Antibody design at an acidic loop of an Lrp/AsnC family regulator

The most distinctive residue of this site is an aspartate in a target loop, flanked by small and hydrophobic neighbors. It offers a negative charge that a binder can answer with lysine or arginine, and the antibody described here surrounds it with both. The target is an Lrp/AsnC family transcriptional regulator from Halobacteria, possibly one domain of it. The binder is an antibody Fv, with a heavy chain (HC) and a light chain (LC).

Target sequence: MVTAYVMIKANTANVKQLSDAIHGVDAVESCHIVAGDVDLIAKLTADNPDGILEVVGEELRGLEGVEETQTYLTMSEPAAT
Starting design: VH: QVQLVQSGAEVKKPGSSVKVSCKASGGPRKIKVVSWVRQAPGQGLEWMGWIIPFKGTTNYAQKFQGRVIITADESSNTAYMELNSLKSEDTAVYYCAKLRFVPGYGGPPSGRYYIEIWGQGTMVTVSS VL: DIVLTQTPLSLPVSLGDQASISCRSSQSLLHSNGNTYLHWYLQKPGQSPKLLIYKASNRASGVPDRFSGSGSGTDFTLKISRVEAEDLGVYFCSQTVQTPPYTFGAGTKLELK

Predicted starting complex, target first:
């Protein structure tokens, strides 16, 4: 199992609606609206790195309002909470 | 692969209540949407309602409004359906179902769901 | 509520036959987002339903390619190119094009005859 963080730039005024749509994707563990160079950050999990690519390309980038994505695959697991 | 495991069969008297549990297992992911669907003996499938835990929302079919309560515990990845004021017509197998989100392309940032995985079913028999 | 009408309600077949099951919707199942939200399930005797086809024509994981879905708008067809014994049971169509309630067809029983 692998974890990735996807930085998302939005080109829609409906960022809350986009956040809800992103959060609804099975592979998305969390999605937050953020302030800064991007508009949202999503945490993804999949069985392998190809699974992350599939989710980003097929389930995230196709959503209306997603302008760009940048995917950061983690090399180590974050501490459990 | 995710599996939905439901609580065991129940025999109830008219006027009582039943609460069926549905635990998702076989992976670390939390269930995004859970629906409940029932099937009376020899009959078709009837949608009862759903819960979207991360939005904190429920929606019930009008037929069950006021009698059904659907809840979820995200920490245990378990959903519950409680049906009150039971009648003999409520005798059925009750299924929980995991929905999968389908993103929409080329439209508003919205999507729809479909039932991807069904629980094994819980027989609820209402008899005097 | 969107009504789904399945025909036939009972479909007797011999093993190896081609089978065809129809689902007609009272309203278009094409969403403004371009997706068609018509799905097919098989309920084998004594089992819970299982997903076969989602979005009219997409086979679910592990579903043999002898199953195919087609159609658009209001008229949909599930085809089985060569019926096997494990294919026997009740087939349901379902729609999720609008906000709940989601609805199901009455079912088509595929049985040996």
């Amino acid at each position: 199992m692998v974890t990735a963080y996807v930085m998302i730039k939005a080109n829609t005024a409906n960022v809350k609606q986009l956040s809800d749509a992103i959060h609804g994707v099975d592979a998305v563990e969390s999605c937050h609206i953020v302030a800064g160079d991007v508009d949202l950050i999503a945490k993804l999990t999949a069985d392998n790195p190809d699974g992350i690519l599939e989710v980003v390309g097929e389930e995230l980038r196709g959503l209306e309002g997603v302008e760009e994505t940048q995917t950061y695959l983690t090399m180590s697991e974050p501490a459990a909470t | 692969q995710v599996q939905l495991v439901q609580s065991g069969a129940e025999v109830k008297k008219p006027g009582s209540s039943v609460k069926v549990s549905c635990k998702a297992s076989g992976g670390p992911r939390k269930i995004k949407v859970v629906s409940w669907v029932r099937q009376a003996p020899g009959q078709g499938l009837e949608w009862m309602g759903w819960i979207i835990p991360f939005k904190g929302t429920t929606n019930y079919a009008q037929k069950f409004q006021g009698r059904v309560i659907i809840t979820a515990d995200e920490s245990s990845n378990t959903a519950y359906m409680e049906l009150n004021s039971l009648k003999s017509e409520d005798t059925a197998v009750y299924y929980c179902a995991k929905l999968r989100f389908v993103p929409g392309y080329g439209g508003p940032p919205s999507g729809r769901y479909y039932i991807e995985i069904w629980g094994q079913g819980t027989m609820v028999t209402v008899s005097s | 509520d969107i009504v789904l009408t399945q025909t036939p309600l009972s479909l007797p077949v011999s093993l190896g036959d081609q089978a065809s099951i129809s689902c007609r919707s009272s309203q278009s199942l094409l969403h403004s987002n371009g997706n068609t939200y018509l799905h097919w399930y098989l309920q084998k005797p004594g089992q819970s339903p299982k997903l076969l086809i989602y979005k009219a024509s997409n086979r679910a994981s592990g579903v043999p390619d002898r199953f195919s879905g087609s159609g658009s708008g209001t008229d949909f067809t599930l085809k089985i190119s060569r019926v096997e014994a494990e294919d026997l049971g009740v087939y349901f169509c379902s729609q999720t094009v609008q906000t709940p309630p989601y609805t199901f067809g009455a079912g088509t029983k595929l049985e040996l005859k």

Numbering runs sequentially along each chain. Residues marked HC or LC belong to the binder, and all others belong to the target. Structures and binding outcomes alike are computed, with the outcomes resting on how well each predicted interface scores; nothing here is measured.

The aspartate is Asp26. In the starting design HC Lys98 and HC Arg100 form salt bridges with it, and HC Lys32 packs against it while its side chain hydrogen-bonds to the backbone of His23 and Val28. HC Phe54 covers Asp20, His23 and Gly24, HC Phe101 sits on Ala21, Gly24 and Val25, and HC Pro28 rests on Met1. HC Glu116, also acidic, lies close to Asp26. Each step below is compared with the working design, meaning the best one so far.

Step 1 combines two mutations, HC phenylalanine 54 to asparagine and HC proline 108 to arginine. Together they are computed to be unfavorable, so the starting design stays. HC Phe54 had packed on Asp20, His23 and Gly24, while HC Pro108 only grazed Gln17 and Glu64. Neither new side chain is placed with confidence. Asparagine lacks the broad aromatic face of phenylalanine, which may be part of the loss, but the pair cannot be separated.

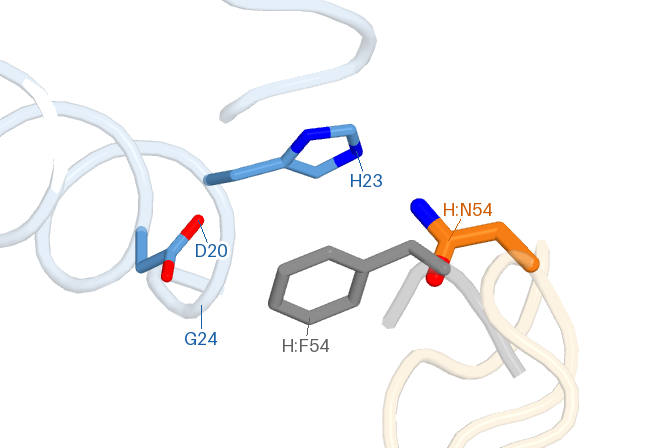
HC phenylalanine 54 to asparagine, with the old side chain in gray, the new one in orange and target residues Asp20, His23 and Gly24 in blue; the variant is laid onto the earlier design's pose. Here and below, any dashes link polar atoms that lie close in one sampled model; the description keeps to bonds found in a majority of the models.

Step 2 brings in HC proline 28 to tyrosine and HC phenylalanine 54 to tyrosine. The pair is predicted to be beneficial, and both mutations enter the working design. HC Pro28 touched only Met1; HC Tyr28 packs on Met1, Thr45 and Ala46, and its side chain hydrogen-bonds to Asp47 and to the backbone of Ala46 and Asp47. HC Tyr54 keeps His23 but gives up Asp20 and Gly24. The new contacts at position 28 are the likelier source of the gain, though this step does not isolate them.

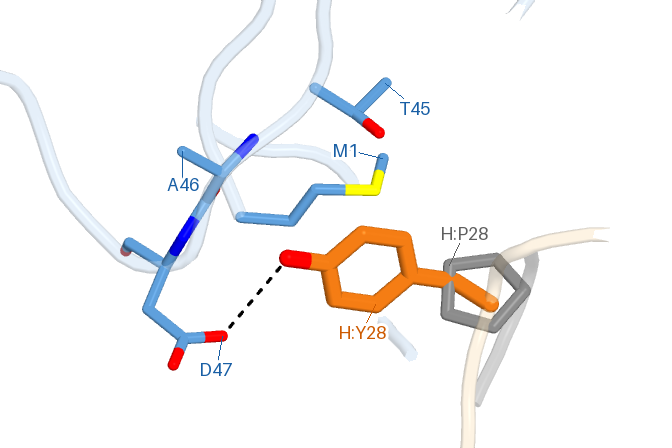
HC proline 28 to tyrosine, with target residues Met1, Thr45, Ala46 and Asp47.

Step 3 makes a single mutation, HC tyrosine 28 to leucine. It is predicted to destabilize the complex strongly, and the tyrosine stays. Leucine is hydrophobic enough to pack but has no hydroxyl, so it cannot replace the side-chain hydrogen bonds to Ala46 and Asp47. The model finds no reliable position for it.

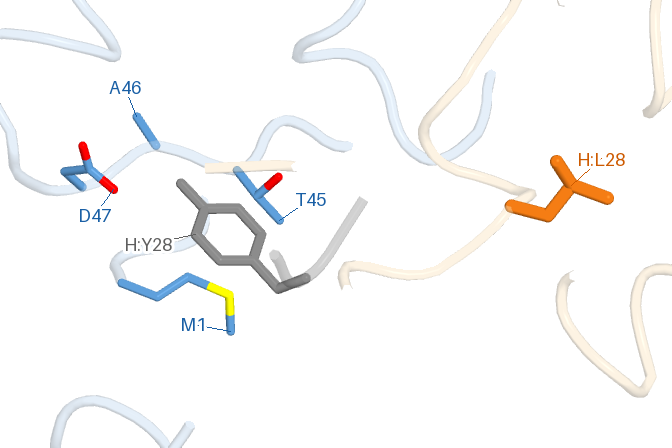
HC tyrosine 28 to leucine, laid onto the earlier design's pose, with target residues Met1, Thr45, Ala46 and Asp47.

Step 4 changes three residues at once: HC tyrosine 28 to threonine, HC lysine 55 to serine and HC glycine 107 to serine. The predicted effect is strongly negative, and none is kept. Threonine has a hydroxyl but no aromatic ring, so it offers much less surface to Met1, Thr45 and Ala46. HC Lys55 and HC Gly107 had made only marginal contact, with Asp20 and Glu64 respectively. None of the three replacements is confidently placed, and their shares of the loss remain unknown.

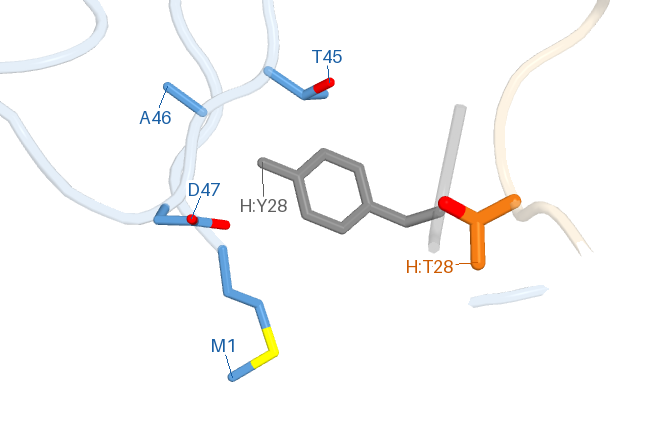
HC tyrosine 28 to threonine, with target residues Met1, Thr45, Ala46 and Asp47.

Step 5 trims HC phenylalanine 101 to alanine. It is predicted to be neutral, and the working design keeps its phenylalanine. That is surprising from the contacts alone: the ring packs on Ala21, Gly24, Val25 and Leu63, whereas alanine just reaches Gly24, and HC Pro109 also loses Gln17 and Leu18. The contacts do not explain why so little changes, but the full aromatic ring appears dispensable here.

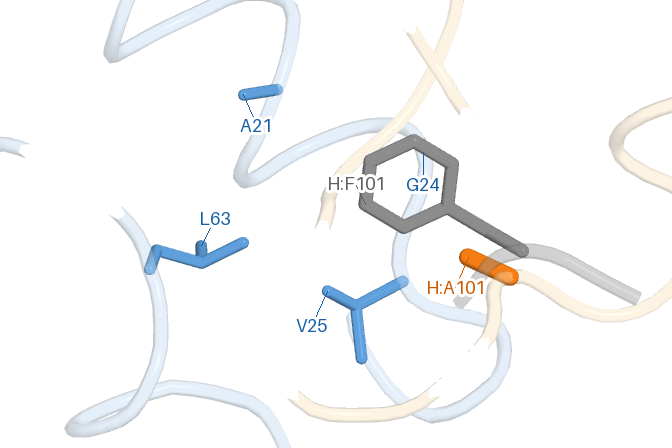
HC phenylalanine 101 to alanine, with target residues Ala21, Gly24, Val25 and Leu63.

Step 6 turns to HC tyrosine 105, which becomes lysine. The mutation is computed to be favorable and joins the working design. Both side chains pack on Gly62, so the listed contacts do not account for the gain. Glu58 and Glu64 are nearby, and a positive charge may suit that setting, but no salt bridge is predicted.

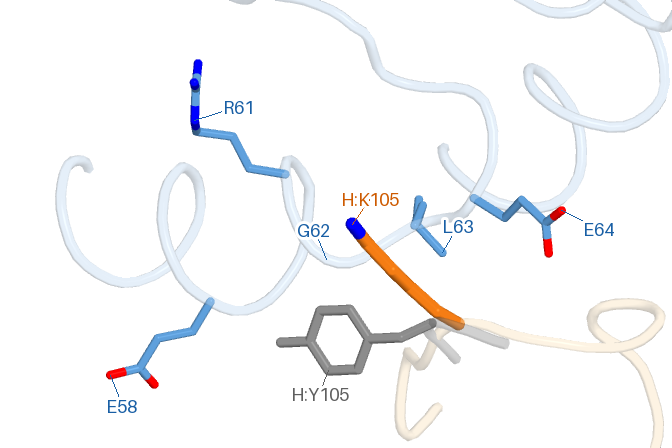
HC tyrosine 105 to lysine, with target residues Glu58, Arg61, Gly62, Leu63 and Glu64.

Step 7 replaces HC glycine 111 with leucine, and the outcome is predicted to be neutral, so glycine remains. Neither residue has a steady contact with the target. Elsewhere, HC Lys55 now packs on Asp20 and HC Arg100 regains a salt bridge with Asp26, while HC Tyr28 loses its hydrogen bond to the backbone of Ala46 and HC Lys105 loses Gly62. These shifts may roughly cancel.

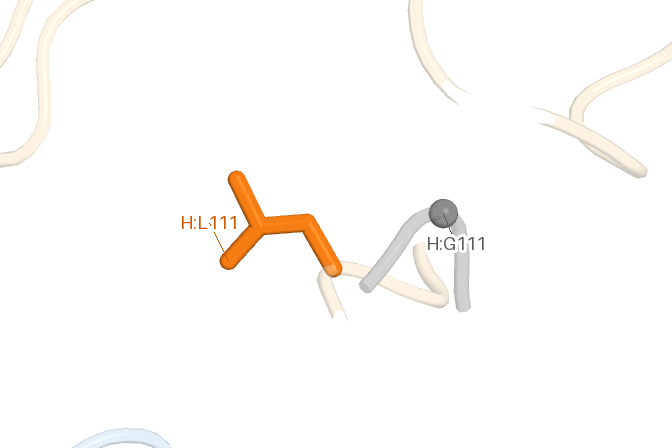
HC glycine 111 to leucine, where no target residue is close enough to be drawn.

Step 8 pairs HC lysine 32 to glutamine with HC proline 108 to tyrosine. The combination is predicted to be highly deleterious and is dropped. HC Lys32 had packed on His23 and Asp26 and bonded to the backbone of His23 and Val28; HC Gln32 holds no steady contact. HC Tyr108 gains a hydrogen bond from its own backbone to Gln17. The whole pose shifts, and HC Tyr28 leaves Met1. Glutamine lacks lysine's charge, a plausible handicap beside Asp26, though the second mutation clouds the reading.

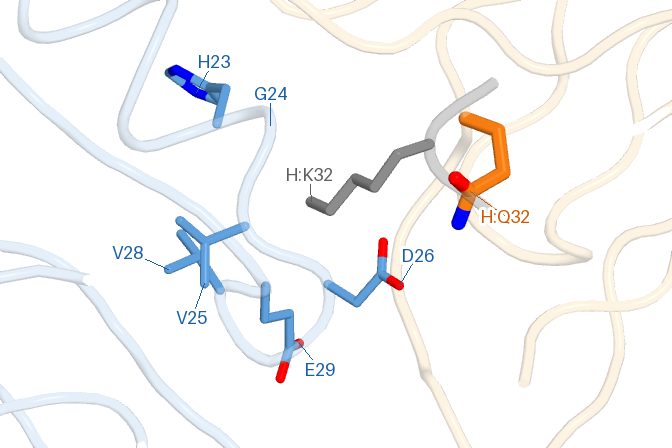
HC lysine 32 to glutamine, with target residues His23, Gly24, Val25, Asp26, Val28 and Glu29.

Step 9 joins HC lysine 55 to asparagine with HC glycine 106 to methionine. The predicted effect is negative, and the working design is unchanged. HC Lys55 loses its salt bridge with Asp20, since asparagine is uncharged. HC Gly106 had made a hydrogen bond to Glu64 through its backbone, and methionine leaves only a marginal contact there. Either loss could matter, and this step cannot say which does.

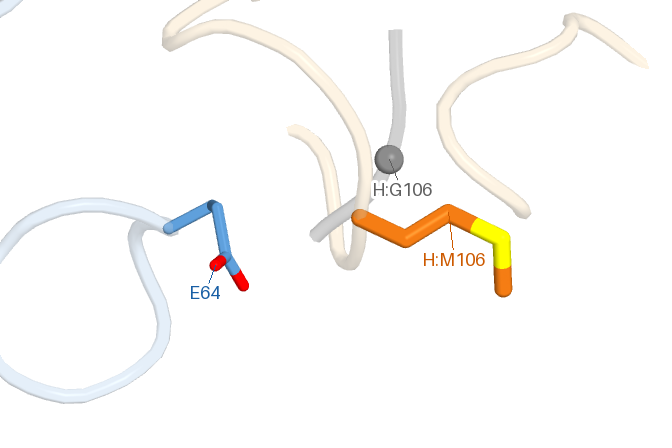
HC glycine 106 to methionine, with target residue Glu64.

Step 10 takes HC tyrosine 28 to proline and HC tyrosine 54 to phenylalanine, restoring the starting residues at both positions. Together they are computed to be unfavorable, and both tyrosines stay. HC Phe54 recovers its packing on Asp20, His23 and Gly24, yet HC Pro28 has only a slight contact with Met1. The likely reading is that the regained packing does not make up for the lost tyrosine contacts at position 28.

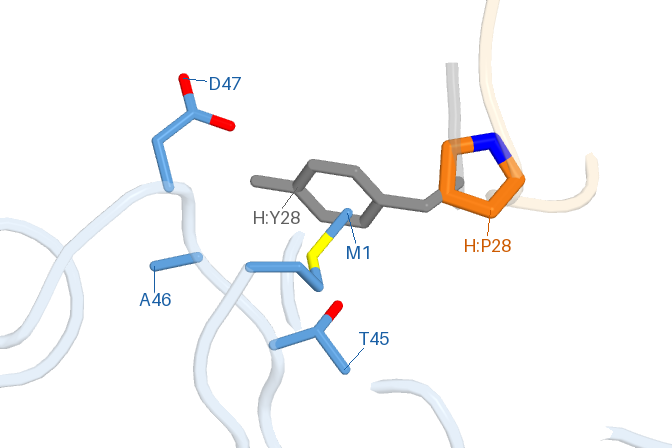
HC tyrosine 28 to proline, with target residues Met1, Thr45, Ala46 and Asp47.

Step 11 tests HC tyrosine 28 to lysine alone. It is predicted to be deleterious and goes no further. Lysine still packs on Met1 but loses Thr45, Ala46 and the hydrogen bonds around Asp47. Its positive charge near Asp47 evidently does not compensate in the model, perhaps because the aromatic surface is gone.

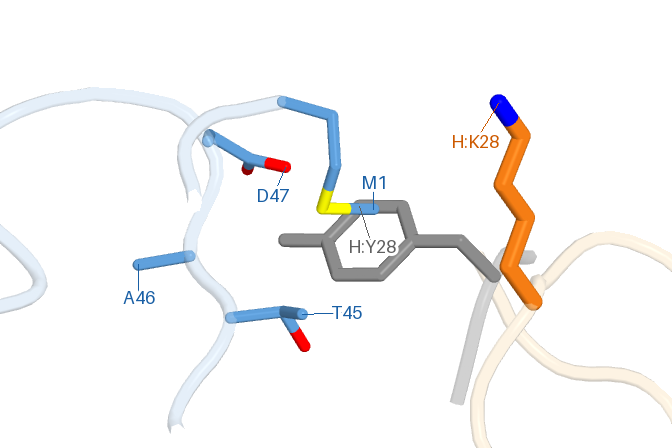
HC tyrosine 28 to lysine, with target residues Met1, Thr45, Ala46 and Asp47.

Step 12 shortens the neighboring residue, HC arginine 29, to threonine. The mutation is predicted to destabilize the complex severely, so arginine is retained. The arginine packs on Asp26 and Ala27 and hydrogen-bonds to the backbone of Thr45; threonine keeps only Asp26. HC Tyr28 also loses its hydrogen bonds to Ala46 and Asp47. The shorter, uncharged side chain probably cannot span the same ground.

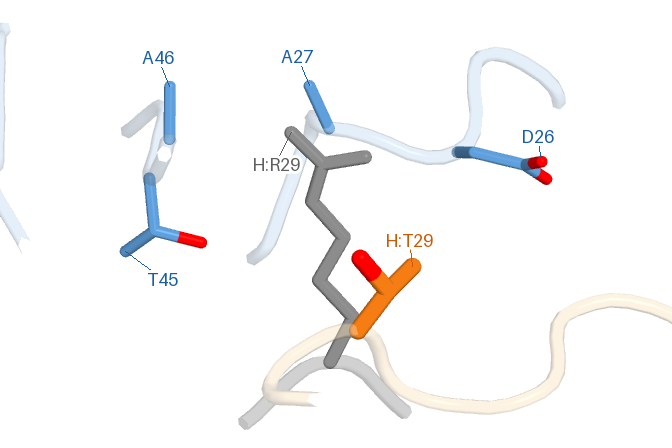
HC arginine 29 to threonine, with target residues Asp26, Ala27, Thr45 and Ala46.

Step 13 revisits HC lysine 32, now changed to histidine on its own. The predicted effect is negative, and lysine stays. Histidine still packs on His23 and bonds to the backbone of Val28, but it loses Asp26 and the backbone of His23. The pose moves, and HC Tyr28 again drops its backbone hydrogen bonds. Histidine is shorter and often uncharged, which may make it a weaker partner for Asp26.

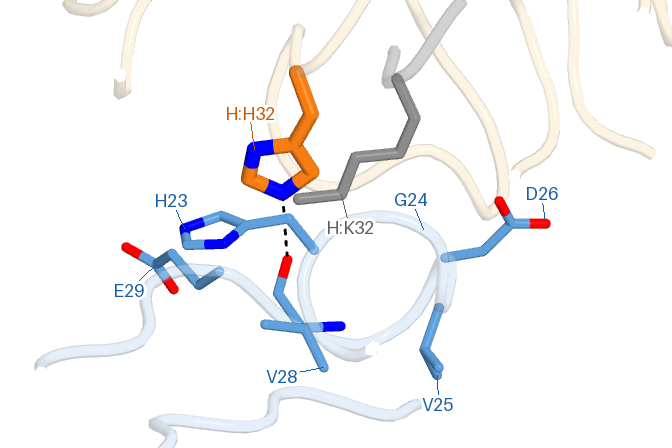
HC lysine 32 to histidine, with target residues His23, Gly24, Val25, Asp26, Val28 and Glu29.

Step 14 groups HC valine 33 to alanine, HC phenylalanine 101 to leucine and LC proline 100 to serine. As a set they are predicted to stabilize the complex, and all three are carried forward. HC Leu101 keeps Gly24 and Val25 but leaves Leu63; the other two positions have no steady target contact before or after. HC Tyr54 gains hydrogen bonds to the backbone of Asp20 and Gly24, while HC Lys55 loses its salt bridge with Asp20. No single mutation can be credited.

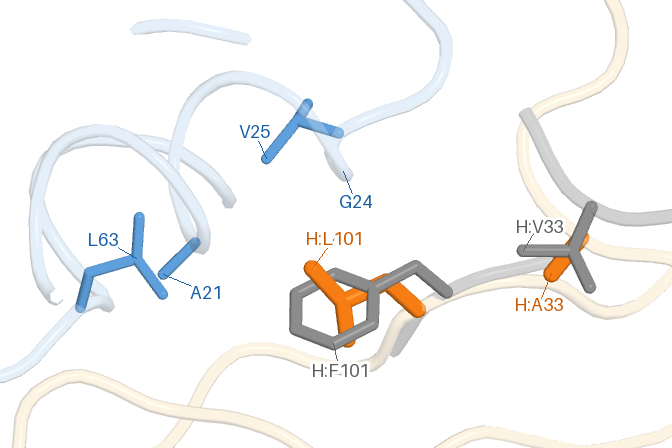
HC phenylalanine 101 to leucine and HC valine 33 to alanine, with target residues Ala21, Gly24, Val25 and Leu63.

Step 15 repeats HC glycine 111 to leucine, this time in the altered surroundings. Here it is computed to be favorable and is adopted. Unlike in step 7, the leucine packs on Ala21, a sensible hydrophobic match, and the salt bridge between HC Lys55 and Asp20 returns. HC Pro103 loses Leu63 and HC Lys105 loses Glu64. The smaller leucine at HC position 101 may help make room, but that is untested.

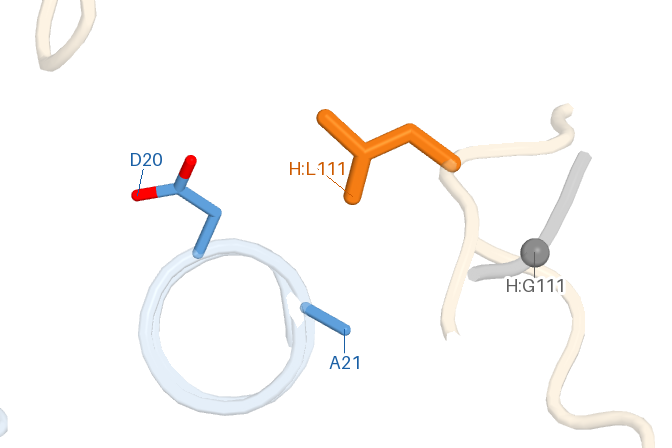
HC glycine 111 to leucine in the later design, with target residues Asp20 and Ala21.

Step 16 swaps HC lysine 98 for leucine. It is predicted to be strongly deleterious, and lysine remains. Leucine is similar in bulk but carries no charge, so the salt bridge with Asp26 cannot form, and the model does not place the new side chain reliably.

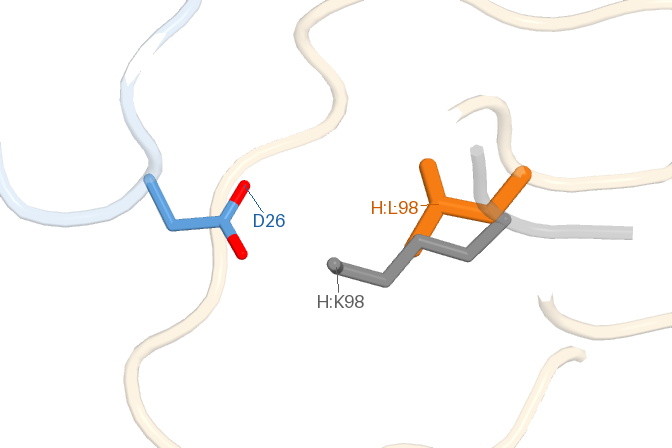
HC lysine 98 to leucine, with target residue Asp26.

Step 17 puts asparagine at HC glycine 106. This single mutation is predicted to destabilize the complex, and glycine is kept. The backbone hydrogen bond to Glu64 disappears, as do the contacts of HC Pro103 with Glu59 and Gly62 and the backbone pairing of HC Gly104 with Gly62. A side chain here may disturb how closely the loop can approach.

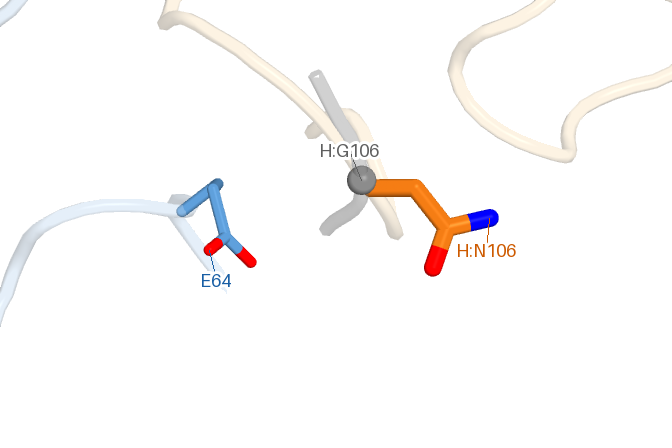
HC glycine 106 to asparagine, with target residue Glu64.

Step 18 couples HC lysine 32 to proline with HC arginine 100 to glycine. The predicted effect is severely negative, and neither is accepted. Two positive side chains vanish together: one packed along His23 to Asp26, the other formed salt bridges with Asp26 and Glu59. Neither replacement is confidently positioned. Loss of charge beside the acidic residues is the simplest explanation, with the two shares unresolved.

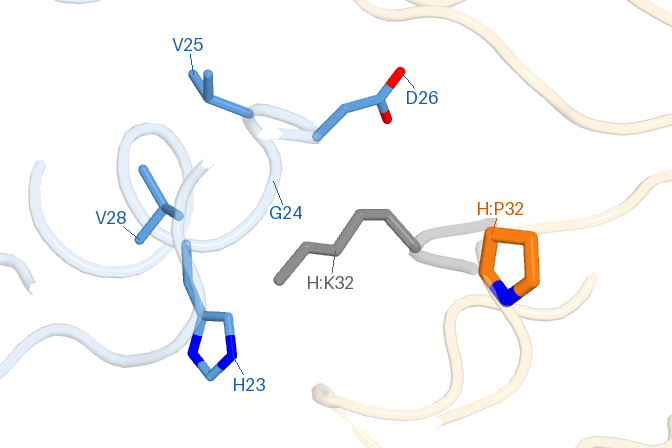
HC lysine 32 to proline, laid onto the earlier design's pose, with target residues His23, Gly24, Val25, Asp26 and Val28.

The best design overall is therefore the one reached at step 15, and it is predicted to be far better than the start. It carries HC Tyr28, Tyr54, Ala33, Leu101, Lys105 and Leu111, plus LC Ser100.

Final design: VH: QVQLVQSGAEVKKPGSSVKVSCKASGGYRKIKAVSWVRQAPGQGLEWMGWIIPYKGTTNYAQKFQGRVIITADESSNTAYMELNSLKSEDTAVYYCAKLRLVPGKGGPPSLRYYIEIWGQGTMVTVSS VL: DIVLTQTPLSLPVSLGDQASISCRSSQSLLHSNGNTYLHWYLQKPGQSPKLLIYKASNRASGVPDRFSGSGSGTDFTLKISRVEAEDLGVYFCSQTVQTSPYTFGAGTKLELK

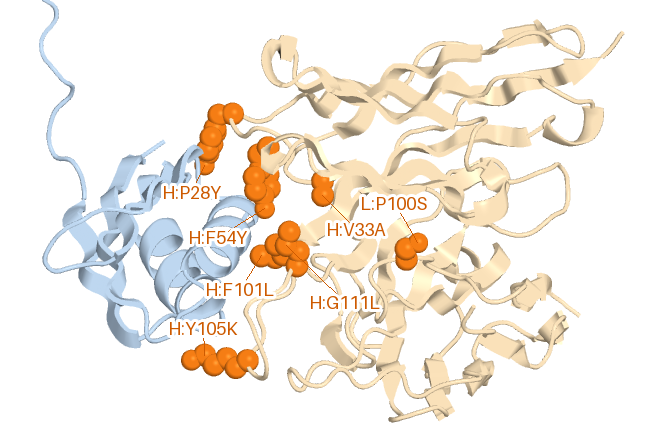
The whole final complex, with the target in pale blue, the binder in pale orange and the side chains that differ from the start as orange spheres.

What this target wants, as far as the predictions go, is positive charge around Asp26 and a well-anchored tyrosine beside Asp47. They favor lysine at HC position 98 and at HC position 32, where even histidine costs something, and arginine at HC position 29, which reaches across Ala27 to Thr45. HC Arg100 probably belongs with them, but it was only removed together with HC Lys32. HC position 28 asks for both an aromatic ring and a hydroxyl: leucine and lysine each fail alone, and threonine and proline fail in company.

The small, hydrophobic patch of Ala21, Gly24 and Val25 is more forgiving. Alanine in place of phenylalanine at HC position 101 is neutral, and leucine there is part of a favorable set. Leucine at HC position 111 helps only once the surroundings let it reach Ala21, a reminder that a neutral mutation can be worth retrying in a new background. Near Gly62, lysine is preferred to tyrosine at HC position 105, and HC position 106 is best left as glycine, so that its backbone can meet Glu64.

Some questions stay open. Tyrosine at HC position 54 looks suitable but was never tested alone, and the salt bridge from HC Lys55 to Asp20 seems useful without being proven necessary. HC Glu116, an acidic residue close to Asp26, was never changed, so replacing it is a reasonable next test. The clearest things to avoid are uncharged replacements for the basic residues facing Asp26, and any substitute at HC position 28 that gives up tyrosine's ring or its hydroxyl.